Swapping side chains on a minibinder for a DUF86 protein

The surface that the binder covered on its target, a bacterial DUF86 domain-containing protein, consisted of a loop and the helices beside it, with aromatic and aliphatic side chains lying among charged ones. All structures and effects described here came from computation rather than experiment.

Target sequence: MPRKEDLIRLGHMLEAARAACEYVGSKTKEDFFKDPQCQDAVLRRIEIVGEAAGKLSVECQTELAYIPWKKIINMRNRLIHAYYDINLETVWSTVKDDLPPLIGFLEEVFEKAKY

Starting minibinder, 76 residues: SEEIERVVREAEEDVQEAREAGDVEPGLRGDLKAQPLSFMAKAAAELKVLRDPEAKERLFRQLRDALRFYRRNLKR

Structure prediction before any mutation:
């Protein structure tokens, strides 16, 4: 069972990851690429996920060693490839492919914490 | 015990199935799939030889959690 402080950080990750997916919603890829306000909101949520993951205790990361914590922490670095250049392909694939399994993991953590 | 043996067998089966499929995905999605599979393979092997009851119980719980995560979120 993760410590209280780690559960707070995992909760921030869950809320931010869910929000990123909700902001994209049912948009097509083309609609997302034409929507810089949505792009910025999604990027901000992804940064929160990485920042919260980076604040997890070593004990928490060790207990959950099957999760690639270093990659999650550095996730935003893959999205901003140079100064102002956002990699929109990678942002899109992060929301569509990467966040759903991470959300599933985080939901299971909180299911166990309640019971 | 029977529960540990079952979980080890299921983890080994899922790892073998993934190896036979040969899928290699780039990026974080690939890492989210590959790291649980690598952990499951190592944990399953270690549980067969580990004698310390406390260490064995801790590793068993981690393997069970990894297998559940993999099956619910990553396995088709």
């Amino acid at each position: 069972m993760p410590r209280k402080e780690d559960l707070i950080r995992l909760g921030h990750m869950l809320e931010a990851a869910r929000a990123a997916c909700e902001y994209v919603g049912s948009k097509t890829k083309e609609d997302f690429f034409k929507d810089p306000q949505c792009q910025d909101a999604v990027l901000r949520r992804i940064e929160i996920v990485g920042e919260a993951a980076g604040k997890l205790s070593v004990e928490c990361q060790t207990e959950l060693a099957y999760i690639p914590w270093k990659k999650i922490i550095n996730m935003r670095n893959r999205l901003i490839h140079a100064y102002y250049d956002i990699n929109l392909e990678t942002v899109w694939s992060t929301v569509k492919d990467d966040l759903p399994p991470l959300i599933g993991f985080l939901e299971e953590v909180f299911e166990k914490a309640k019971y | 015990s029977e529960e540990i043996e079952r979980v080890v067998r299921e983890a080994e089966e899922d790892v073998q199935e993934a190896r036979e499929a040969g899928d290699v995905e780039p990026g974080l999605r690939g890492d989210l799939k590959a790291q649980p599979l690598s952990f499951m393979a190592k944990a399953a092997a270690e549980l067969k030889v580990l004698r310390d009851p406390e260490a064995k119980e801790r590793l068993f719980r981690q393997l069970r959690d990894a297998l559940r995560f993999y099956r619910r979120n990553l396995k088709r």

The binder's second and third helices met the target loop from A65 to P68 and a helical stretch from D97 to K112. Each variant was compared with the reference, the best design up to that point.

The first variant was L28Y/F39E. In the binder's second helix, L28 lay against target K71, M75 and D98, and F39 against target A65 and Y66. Predicted binding was greatly diminished, and no reliable bound arrangement emerged. Extra bulk at 28 or a charge against the target's aromatic ring could have been responsible.

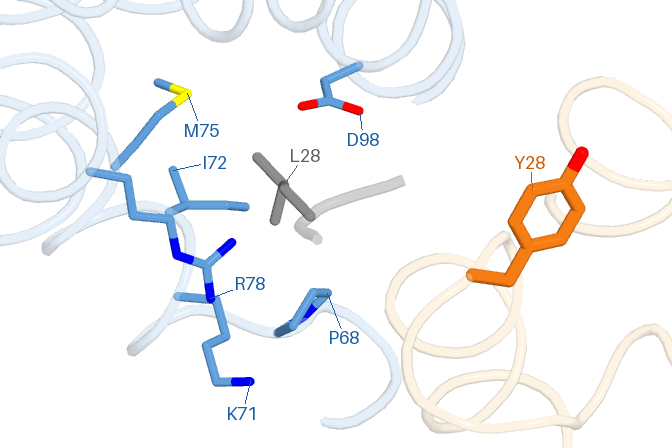
L28Y overlaid on the earlier pose near target K71, M75 and D98, with the old side chain gray, the new one orange and target residues blue. Dashes in these pictures mark polar contacts in a single prediction; a bond that most other predictions lack is treated as absent in the text.

Next to be modeled was N73H, at a third-helix asparagine that touched target P101 and G104 and hydrogen-bonded to E108. It appeared to enhance predicted binding and became the reference. Histidine kept the same partners, so the contacts did not explain the gain, though its flat ring may have fitted that surface better.

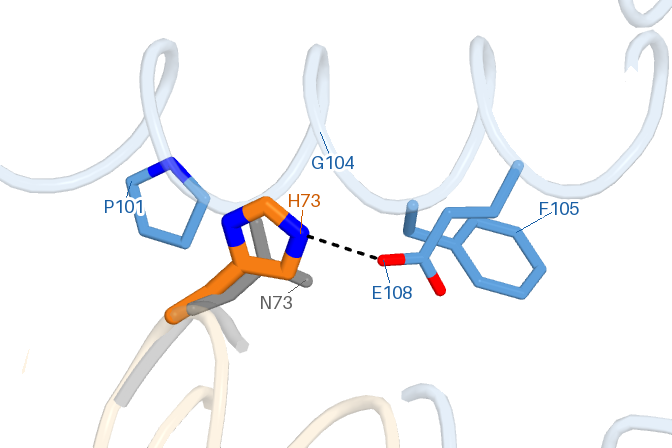
N73H beside target P101, G104, F105 and E108.

Variant F39M/A66V changed two binder residues resting on target Y66, with F39 also touching target A65. It gave a large predicted affinity loss, and the binder could not be placed with confidence. Losing the ring or adding a branched side chain may have spoiled the fit around the tyrosine.

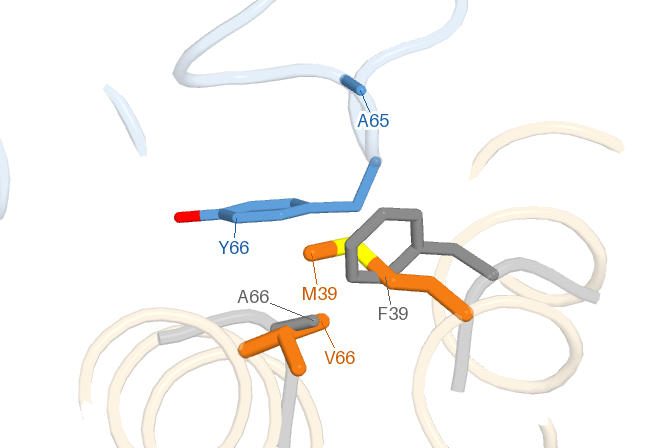
F39M/A66V beside target A65 and Y66.

In P36W/Q62N, the original proline grazed target Y66, and the glutamine hydrogen-bonded to the backbone of target T62 and E63. Computed binding was sharply diminished, with no dependable pose. Tryptophan may have been too large, or asparagine too short to reach the backbone.

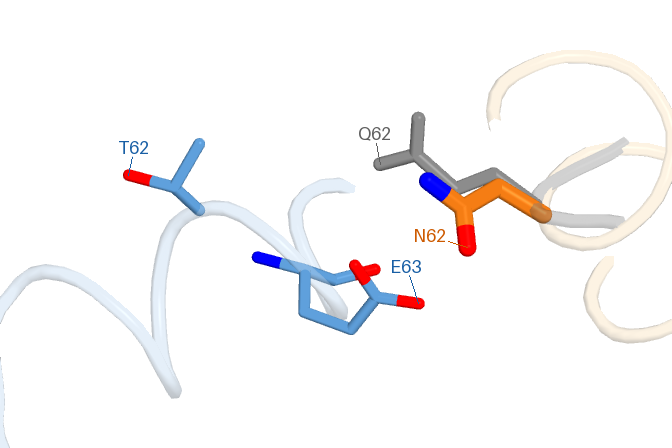
Q62N overlaid on the earlier pose near target T62 and E63.

D65Q/A66I replaced two binder residues that touched target Y66, of which D65 also formed a salt bridge with target K112. The pair appeared to impair modeled binding severely, leaving the binder's position uncertain. Both the lost charge and crowding of the tyrosine were plausible causes.

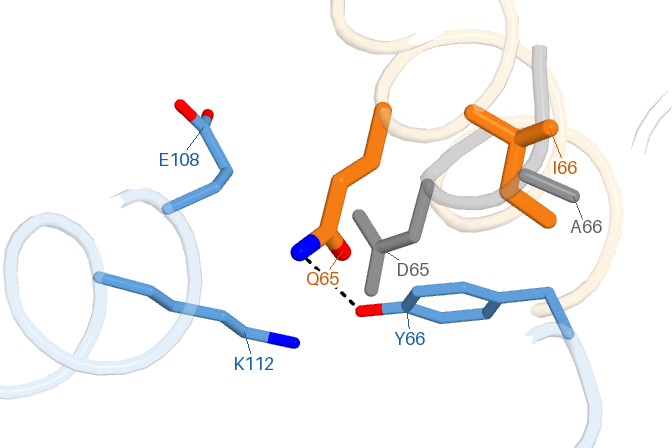
D65Q/A66I beside target Y66, E108 and K112.

Variant L28I/R29P altered the leucine lying on target K71, M75 and D98, and an arginine with a salt bridge to target D97 and a backbone hydrogen bond to D98. The result was a predicted affinity loss. I28 had no lasting contact, P29 only brushed target R78, and binder D31 and Q35 lost contacts too. Proline, which lacks a backbone amide hydrogen, may have distorted this part of the helix.

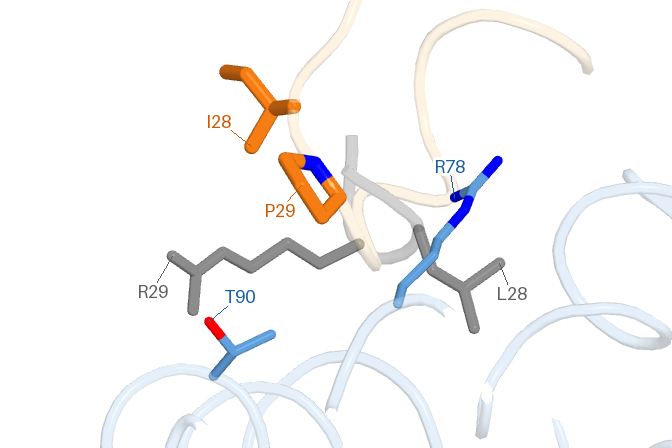
L28I/R29P near target R78 and T90, with the old binder overlaid on the new pose.

L32P/F39L was examined next. Binder L32 had rested on target P68 and D98, and F39 on target A65 and Y66. Predicted binding fell steeply, and no convincing complex formed. A proline within the helix was a likely culprit, although the missing aromatic ring could also have mattered.

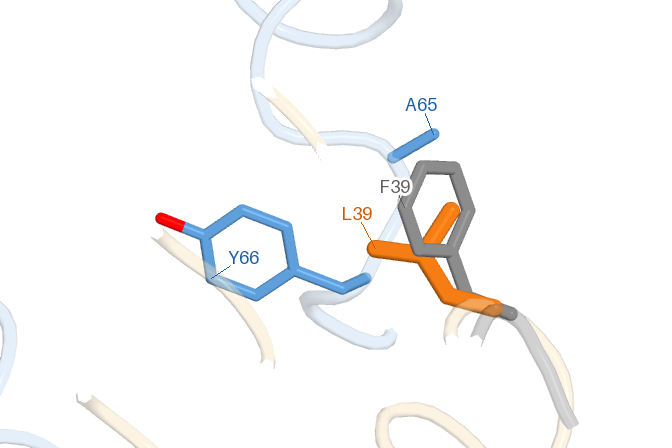
F39L overlaid on the earlier pose near target A65 and Y66.

D31I/A66Y replaced an aspartate that touched target P68 and formed salt bridges with K71 and R78, along with the alanine facing target Y66. It appeared to weaken computed binding greatly, and the pose was unresolved. Isoleucine could not pair with those positive charges, and a tyrosine may not have fitted in the alanine's place.

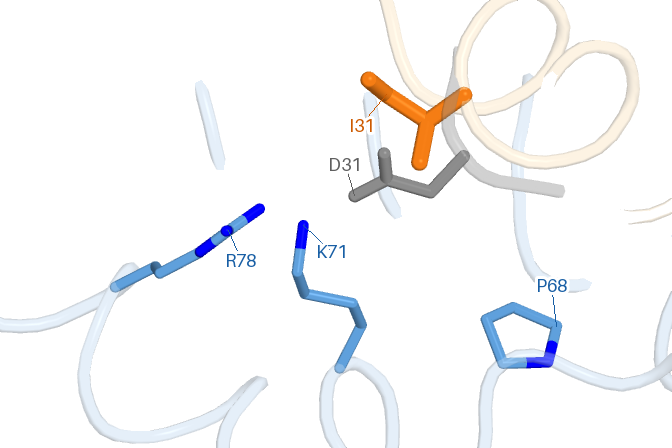
D31I overlaid on the earlier pose near target P68, K71 and R78.

Variant L32M/L63A changed one leucine that touched target P68 and D98 and another with no consistent target contact. It brought a predicted affinity gain, and both swaps joined N73H in the reference. M32 kept both partners and also reached target P101 and L102, while binder A63 stayed off the target. The longer, flexible methionine probably filled nonpolar space, though its effect was not isolated.

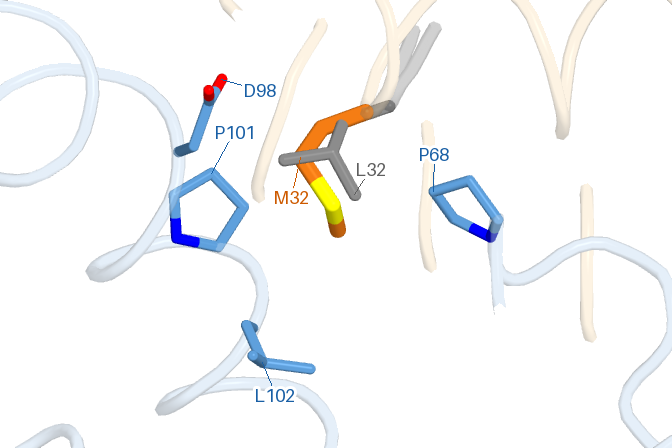
L32M among target P68, D98, P101 and L102.

R29K/R61Q exchanged two binder arginines: R29 formed a salt bridge with target D97, while R61 had no regular partner on the target. Predicted binding was diminished. Neither new residue held a target contact, suggesting that lysine, despite its positive charge, lacked the reach or geometry of arginine.

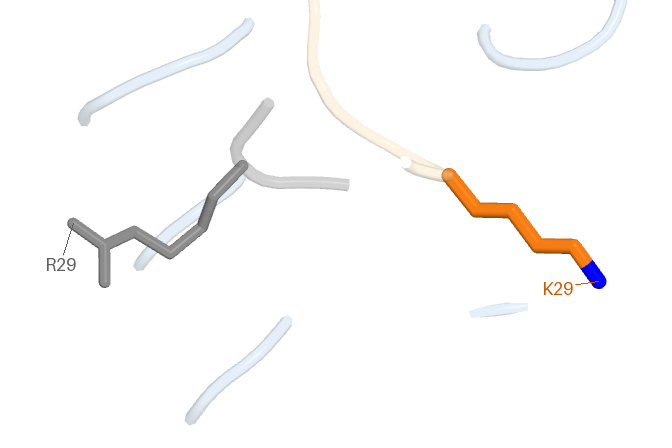
R29K, with the old binder overlaid on the new pose and no target residue near enough to draw.

The next model carried M32I/R61V, replacing the methionine that spanned target P68, D98, P101 and L102, and again the unengaged R61. It appeared to impair predicted binding heavily. I32 retained only target D98 and V61 made no stable contact, although binder Q35 gained a hydrogen bond to the backbone of target I67. The shorter, branched isoleucine probably could not span the nonpolar patch.

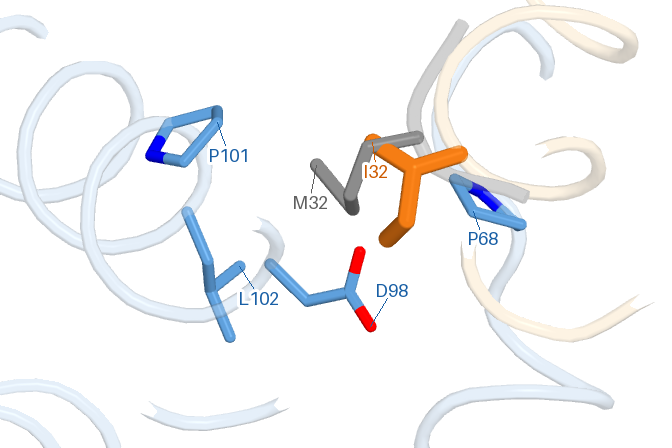
M32I among target P68, D98, P101 and L102.

Variant Q35K/A66V changed the alanine on target Y66 and a glutamine that lay along target Y66, I67 and P68 while hydrogen-bonding to the backbone of A65. The predicted affinity loss was large, with no trustworthy placement. Lysine may have been a poor substitute for the neutral amide. Every enlargement of binder A66 had also coincided with an uncertain pose, hinting at tight space, but always alongside another swap.

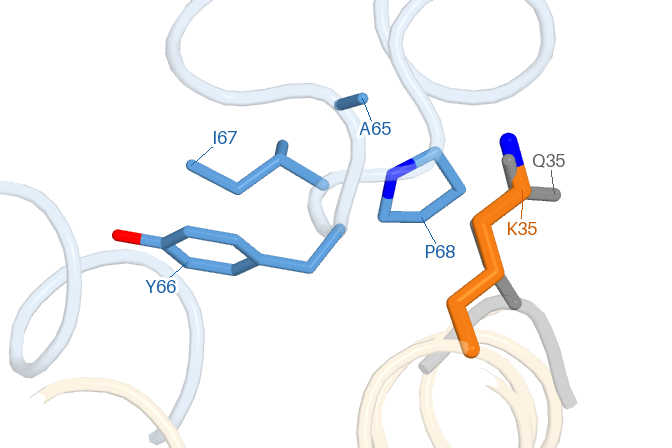
Q35K beside target A65, Y66, I67 and P68.

With A66G/F69L, the residues examined were that same alanine and a phenylalanine touching target Y66, I67, P101 and F105. Computed binding was reduced. G66 only skimmed target Y66, and L69 met target Y66, F105 and E108 but not I67 or P101. Binder R72, H73 and L74 picked up contacts, while M32 lost target D98. The smaller side chains probably left the interface underfilled.

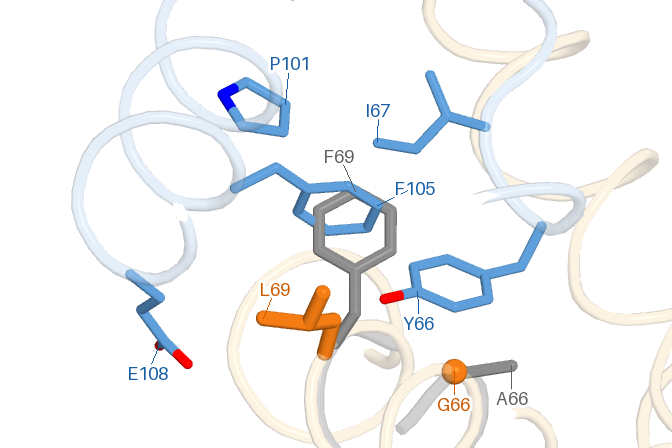
A66G/F69L beside target Y66, I67, P101, F105 and E108.

P36A/E57R replaced a second-helix proline, by now resting on target Y66, and a third-helix glutamate with no sustained target contact. It appeared to enhance predicted binding greatly, and both swaps entered the reference. A36 hardly met the tyrosine, and R57 stayed unengaged. Elsewhere, binder L28 gained contact with target I72 and a backbone hydrogen bond to D98, against which binder R29 also settled. Binder D31 lost its salt bridge to target K71, and binder M32 and F69 lost target D98 and P101, respectively. Removing the proline may have let the helix seat better, but a longer-range effect of the charge reversal could not be excluded.

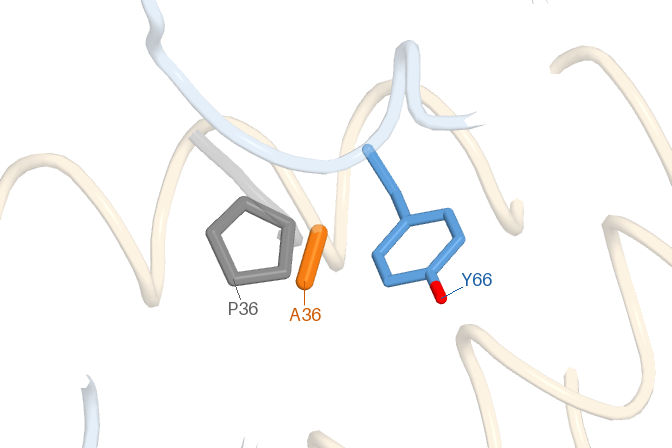
P36A beside target Y66.

Variant A36V/H73F changed the alanine grazing target Y66 and the histidine that touched target P101 and G104 and hydrogen-bonded to E108. Predicted affinity was roughly at parity, so the reference stood. V36 leaned on the tyrosine, and F73 touched all three of the histidine's partners without the hydrogen bond. Added packing may have offset that loss.

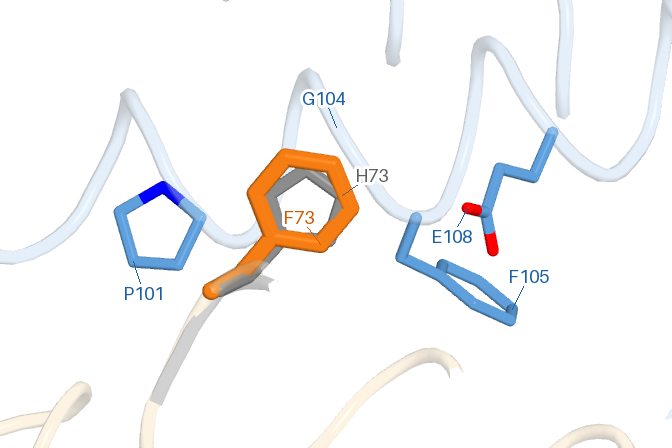
H73F beside target P101, G104, F105 and E108.

V24E was examined at a binder loop position with no persistent target contact. Predicted binding was essentially unaffected, and the swap was not kept. The glutamate did not engage the target either, which probably explained the result.

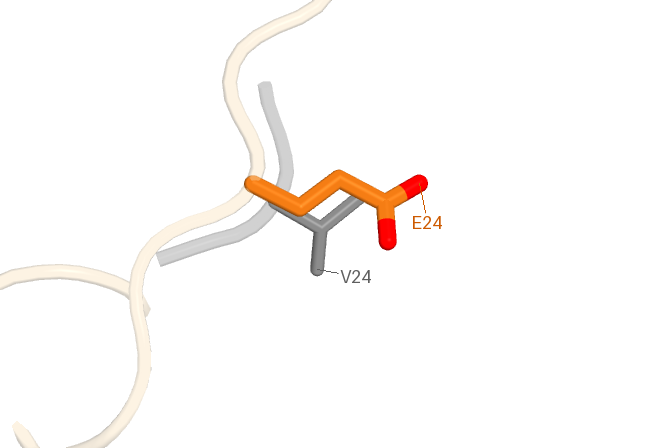
V24E, with no target residue near enough to draw.

The best design overall carried L32M/P36A/E57R/L63A/N73H. Its interface was modeled with confidence, and its predicted binding was far better than that of the start.

Final sequence: SEEIERVVREAEEDVQEAREAGDVEPGLRGDMKAQALSFMAKAAAELKVLRDPEAKRRLFRQARDALRFYRRHLKR

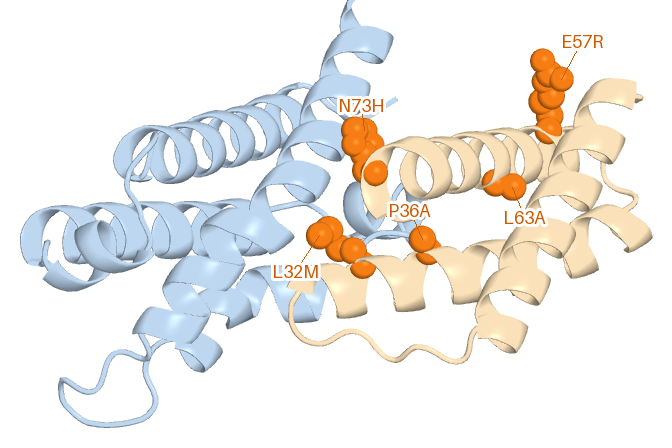
The final complex, with the target pale blue, the binder pale orange and side chains that differ from the start as orange spheres.

For this target, the predictions favored a close fit around target Y66: aromatic rings at binder positions 39 and 69, alanine at 66, and glutamines at 35 and 62 to hydrogen-bond with the nearby target backbone. They also favored leucine at binder position 28, a long, flexible methionine at 32, alanine or valine at 36, and a ring at 73, where histidine was the only gain traced to a single swap. Among the charges, the preferred design kept binder R29 against target D98, and paired binder D31, D65 and the untested R72 with target R78, K112 and E108, respectively.

The predictions disfavored proline in the second helix, isoleucine at 28 or 32, tryptophan at 36, any change of size at 66, and removal of salt-bridging side chains. Because these swaps all came in pairs, each of those cautions remained an inference.